# Substitutions in a helical minibinder against isopentenyldiphosphate isomerase

The starting design was a 63-residue minibinder that laid two helices against isopentenyldiphosphate isomerase from Lactonifactor. Every structure here was predicted, and every outcome was inferred from those predictions without measurement.

Target sequence: MEKLEILQEDGAKTGVVMERYEAHMAGALHGVIRVYVTRIREGHLEFLIQKRSRSKASYPGYYDTACAGHIDAGDCAVQTAVREMKEELGILAQPGDLTYLFCQSNDWLETSGEKAFTDYERDTIFWYQKPVITEKLVLQKEEVESVAWYDAGELEIWAKRKDSHISFTSREFARVLSKINNLLRQAEKKES

Starting binder sequence: DDDDDDYFDEEADEAFEELENIMNEAWKLLQRLSPFMSPETAQELQEYFMRVHDEIMNELEAQ

Co-folded model of the target and the binder:
């Protein structure tokens, strides 16, 4: 049974804990982590993109960042990201392997049966750039149908399409890409 | 259209990018130090870091 801390707009805990379904139906702000996984291949930045399992309650079969999950009550964002990377993808990350990029609030209009509600999330966005051997990944089939690498430029175009079937927005991706490119440029300056 | 505005924007952008990199290095050090702290202290410092980071970056991006 998944229980979530309900948050204030600034991310502070309210002291209220709800089951996931209850938090979604109430439109209560709760924490989520999202992890963008990248590599450089032949000079090109690529992102590991998952295809969500078709058994997922929300956005079944959509394409999403490599890893995402709700922050359970009593947990923190970094440990949640480490756990979800292992559980969804089989990637054994250390907290220091995760670069913090930014936090954002999102509200998603969802349907459950015929009833609409707001899924109100505070997303903590991380970046993972340690080498990933795709063939050695162990996918949690209940969560992840498949993964593949996509060129960053192709993803920018894809995320802007009207019927993209991507569960992250072009605005989120643009912000992620801008921050990653800056950090990569800074790393190159140090090496020269 | 104003050359002075372009110059200030470029200098501010470079400083912003450098600050973002410095914050990232500080984040990495915080993670390396966290095992030497109580779990509660480590979590509080991570949350404080993220809040300060976002407040600075949001202010600069609003320019």

Binder helix 1 ran along the target helix bearing K179, N182, R185, Q186 and K190, and set its W27 against target V78, Y100 and F126. Binder helix 2 gathered M50, H53 and D54 around target Y100. Each variant was built on the incumbent, the best design so far, and compared with it.

## E18Y, N21E and N24L

Binder E18 grazed target Q186, N21 rested against it, and N24 lay on target L183. With all three replaced, the modelled interface deteriorated. Binder E21 paired with target K190 and L24 added target T99, but binder E61 lost its salt bridges to target R175 and K179. That distant loss may have outweighed the local additions.

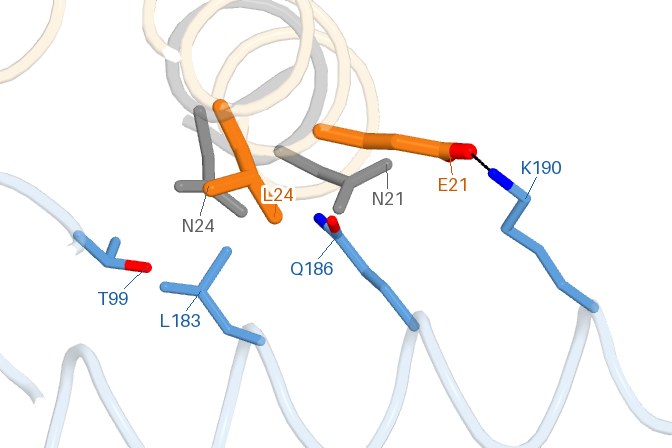
N21E and N24L near target T99, L183, Q186 and K190, with old side chains gray, new ones orange and target residues blue. Each close-up shows one of several predicted models, with close polar atoms joined by dashes; the discussion ignores those that don't recur across predictions.

## N24V and H53M

These substitutions put hydrophobic side chains at binder N24, on target L183, and H53, on target Y100. The variant was predicted to bind worse. Both contacts survived and V24 reached target T99, but binder D54 stopped packing on Y100 and N58 lost its hydrogen bond to target R175, suggesting a less favorable fit for helix 2.

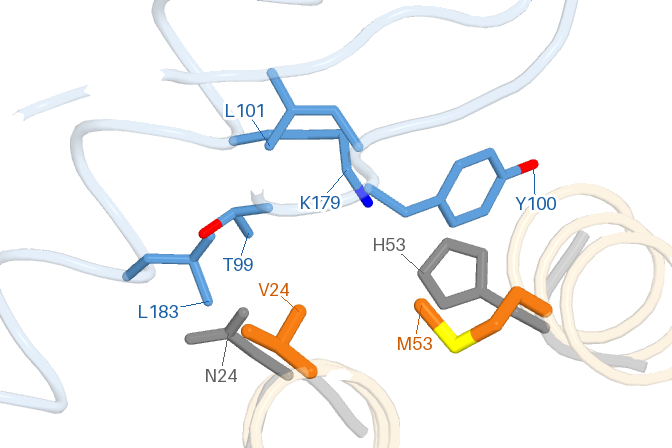
N24V and H53M with target T99, Y100, L101, K179 and L183.

## E25D, F49A and E61T

Binder E25 formed a salt bridge with target K190, F49 brushed target Y100, and E61 paired with target R175 and K179. The combination was a predicted loss. D25 kept its bridge, whereas A49 and T61 made no lasting contact. Short, neutral threonine cannot replace those charge pairs, a plausible cause that was not isolated.

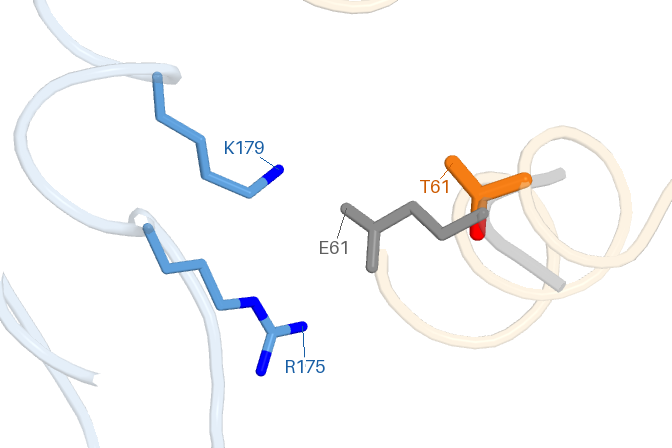
E61T with target R175 and K179.

## E20Q and N21G

Binder E20 had a salt bridge to target K179 and a hydrogen bond to target N182, while N21 lay against target Q186. The modelled interface improved, and this variant became the incumbent. Q20 kept the hydrogen bond without the bridge, G21 only skimmed target L183 and Q186, and binder R51 paired with target D10. Removing a side chain may have let the helices sit closer, though neither substitution was tried alone.

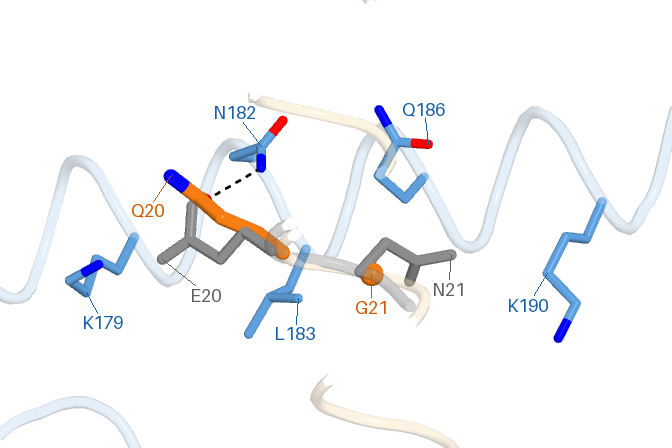
E20Q and N21G with target K179, N182, L183, Q186 and K190.

## W27M and Q31K

Binder W27 nestled against target V78, Y100 and F126 and hydrogen-bonded to the backbone of target L98. Binder Q31 covered target P95 and G96. Replacing both was predicted to weaken binding greatly, and the binder could no longer be placed reliably. Methionine lacks tryptophan's broad ring and NH donor, a likely explanation, although K31 may have contributed.

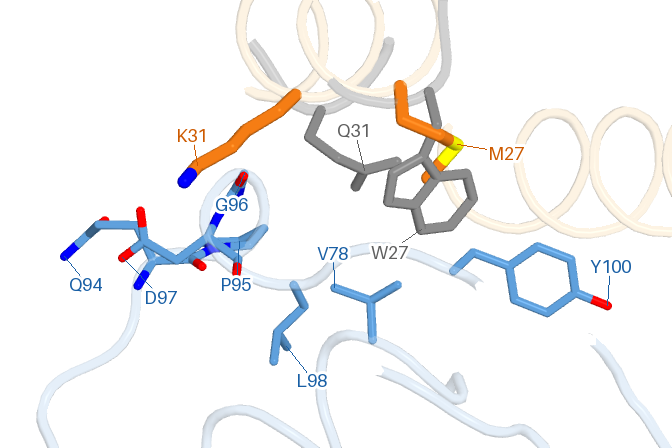
W27M and Q31K laid onto the incumbent's pose, near target V78, P95, G96, L98 and Y100.

## E17D and E25R

Binder E17 engaged target N182 and R185, and E25 paired with target K190. This variant was predicted to bind worse. D17 preserved its predecessor's contacts, but R25 brought a positive charge beside K190. Repulsion probably outweighed the new hydrogen bonds from binder K28 to target G96 and T99.

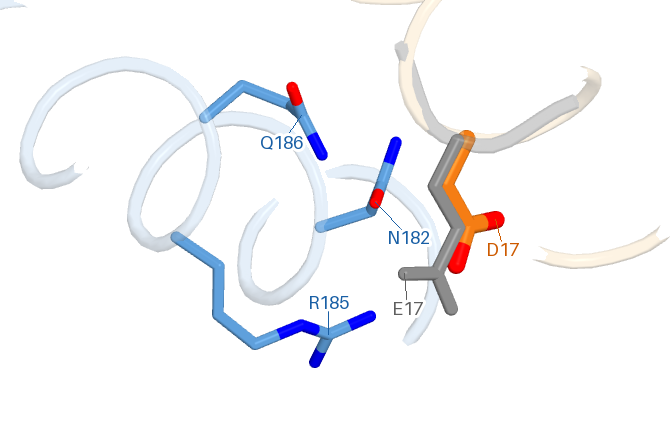
E17D with target N182, R185 and Q186.

## Q20F and W27Y

Binder Q20 hydrogen-bonded to target N182, and W27 occupied the patch around target V78, Y100 and F126. The result was a large predicted loss, with no dependable docked arrangement. Tyrosine is aromatic but may not reproduce the indole's shape or its bond to target L98. Phenylalanine also removed the polar group at binder position 20, so the cause remained ambiguous.

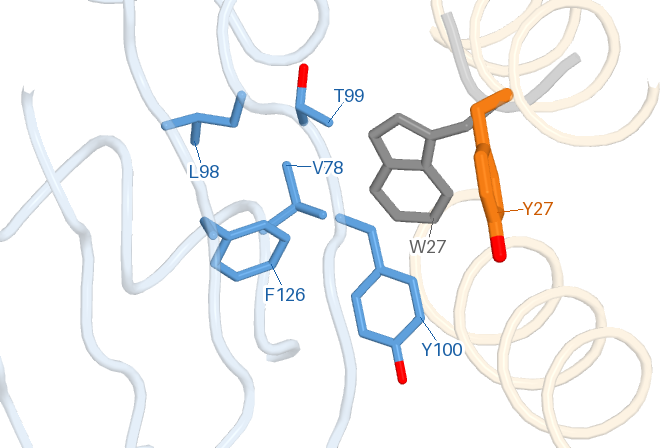
W27Y laid onto the incumbent's pose, with target V78, L98, T99, Y100 and F126.

## N24S and M50L

Binder N24 sat on target L183, and M50 on target Y100. The modelled interface deteriorated sharply. S24 hardly reached target T99 and L183. L50 still met Y100, but binder D54 no longer packed there, and R51 lost its bridge to target D10. Branched leucine may have fitted less well than flexible methionine, despite new polar contacts elsewhere on helix 2.

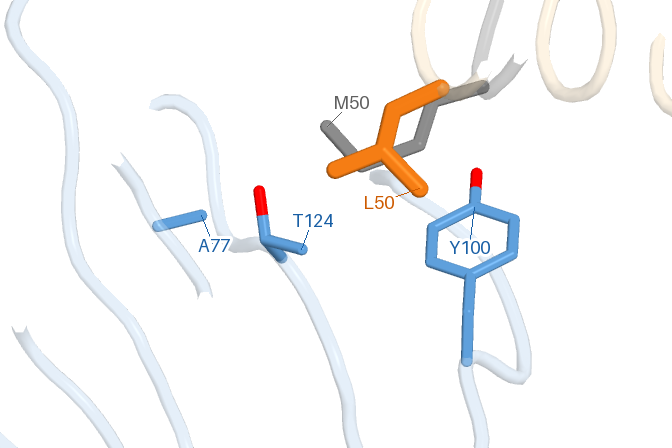
M50L with target A77, Y100 and T124.

## E17S, E18R and M57P

Binder E17 contacted target N182 and R185, while E18 and M57 lightly touched target Q186 and K179, respectively. Together the substitutions were predicted to weaken binding. S17 hydrogen-bonded to target N182, R185 and Q186, R18 remained peripheral, and P57 had no stable contact. Proline interrupts helical backbone hydrogen bonding and may have distorted helix 2.

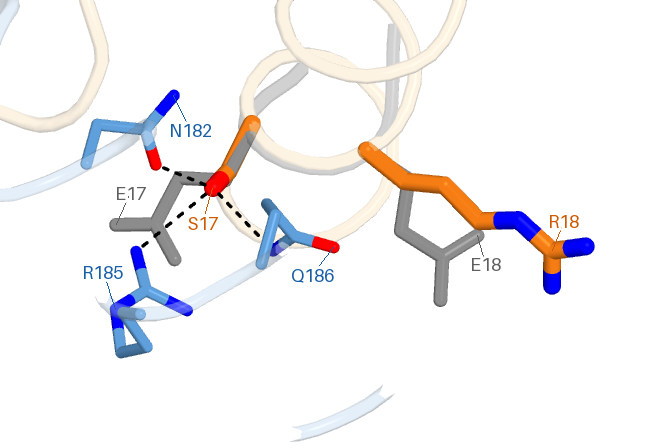
E17S and E18R with target N182, R185 and Q186.

## E17A, P39K and Q43D

Binder E17 lay on target N182 and paired with target R185, P39 had no persistent partner, and Q43 rested on target C76. The variant was predicted to bind better and became the incumbent. A17 tucked against target N182 and Q186, K39 hydrogen-bonded to the backbone of target G74, and D43 stayed on C76. Binder E14 took over the R185 bridge and also engaged target Q186 and K189. The benefit may have come from extending the interface at both sites, but no single substitution could be credited.

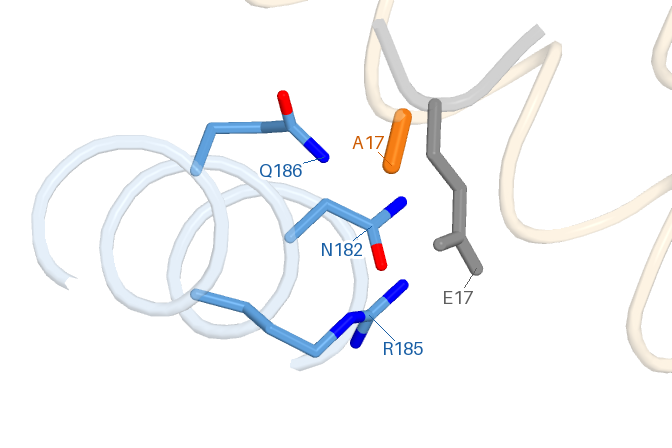
E17A with target N182, R185 and Q186.

## L29A and E59I

Neither binder L29 nor E59 consistently touched the target. Replacing them gave a large predicted loss and left the binder's placement uncertain. Interface contacts did not explain this; an effect on the binder's own fold was possible.

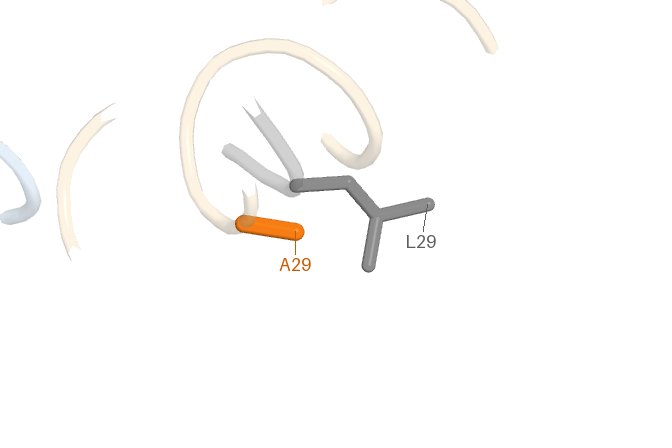
L29A, with no target residue close enough to be drawn.

## R32A and R51K

Binder R32 had no regular target contact, and R51 by now only grazed target D10 and A12. Predicted binding was essentially unchanged, and the incumbent was retained. A32 stayed clear of the target, while K51 formed a salt bridge with target D10. An exposed charge pair may add little, because both partners already interact well with water.

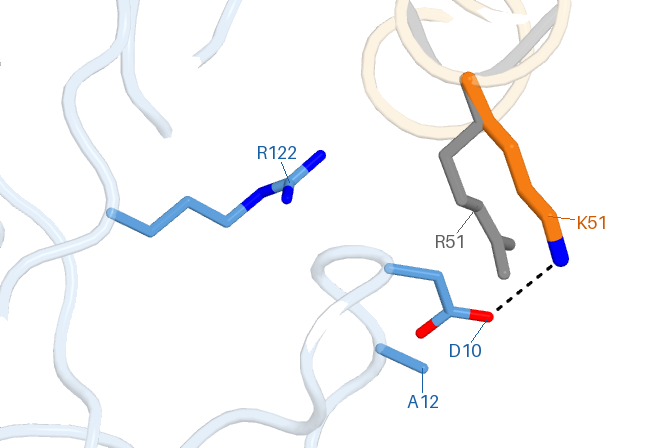
R51K with target D10, A12 and R122.

## D13F, E18D and K39Y

Binder D13 and E18 skimmed target R185 and Q186, respectively, and K39 bonded to the target G74 backbone. The modelled interface deteriorated. F13 lay against R185, D18 stayed marginal, and Y39 settled on target D75 and C76. The added aromatic contacts apparently did not make up for losing the links from binder E14, A17 and E61 to target Q186, N182 and R175, respectively.

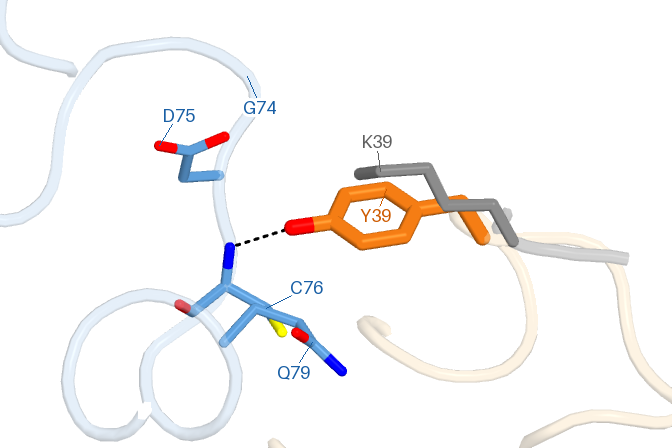
K39Y with target G74, D75, C76 and Q79.

## E14R and N24Y

Binder E14 engaged target R185, Q186 and K189, and N24 contacted target L183. This variant was predicted to bind far worse. R14 found no lasting partner, Y24 lay on target T99 and L183, and binder A17 lost its packing. Charge reversal beside a basic patch was a likely cause, and tyrosine's bulk may also have shifted helix 1.

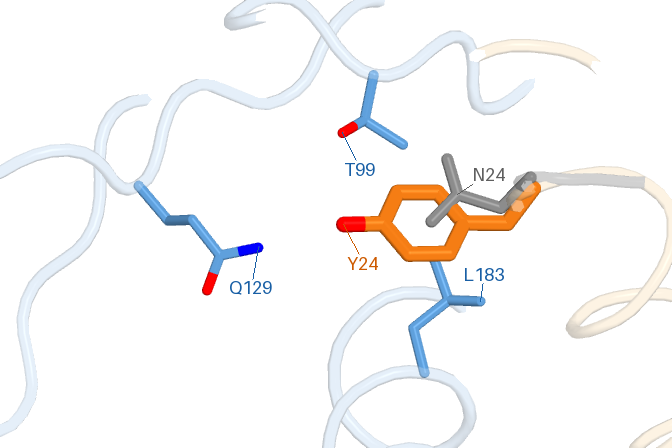
N24Y with target T99, Q129 and L183.

## E25K and D54E

Binder E25 paired with target K190, while D54 hydrogen-bonded to target Y100 and the C103 backbone. The pair was predicted to weaken binding substantially. E54 kept those bonds and also reached target F102 and R175, but K25 faced the like charge of K190. As with R25, repulsion was plausible, though the longer E54 could have shared the cost.

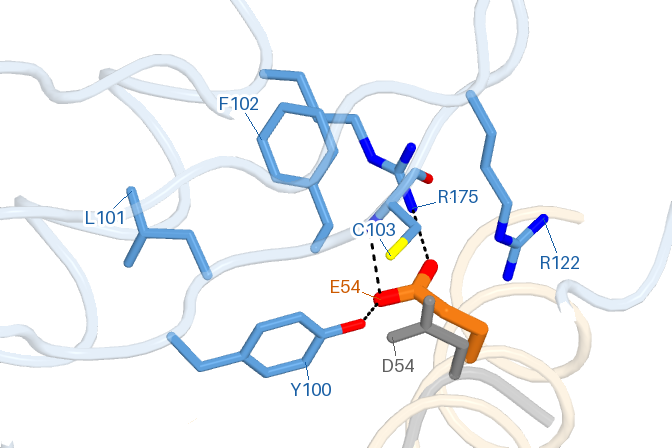
D54E with target Y100, F102, C103, R122 and R175.

## The final design

The best design carried E20Q and N21G together with E17A, P39K and Q43D. It was predicted to bind far better than the start, with a confidently modelled interface.

Final binder sequence: DDDDDDYFDEEADEAFAELQGIMNEAWKLLQRLSPFMSKETADELQEYFMRVHDEIMNELEAQ

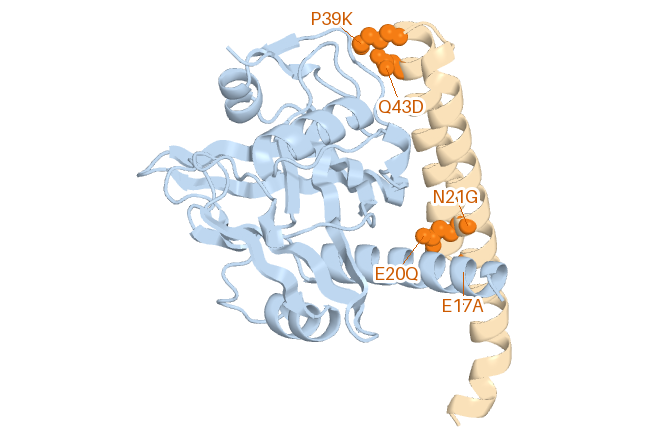
The final complex, with the target pale blue, the binder pale orange and side chains that differ from the start as orange spheres.

## What the predictions favor

The predictions favor tryptophan at binder position 27, covering target V78, Y100 and F126 and bonding to the L98 backbone. Binder M50, H53 and D54 supply flexible packing and hydrogen bonding around target Y100.

The target's basic helix suits acidic partners: binder E14 for target R185 and K189, E25 for K190, and E61 for R175 and K179. Along the same helix, the favored binder has small residues at 17 and 21 and neutral amides at 20 and 24. Binder K39 and D43 meet the target loop at G74 and C76.

The predictions argue against positive charge at binder 14 or 25, replacing W27 or N24, proline within helix 2, and assuming that residues outside the interface are free to change. Because substitutions came in groups, these preferences are inferences, and added contacts alone did not ensure a predicted gain.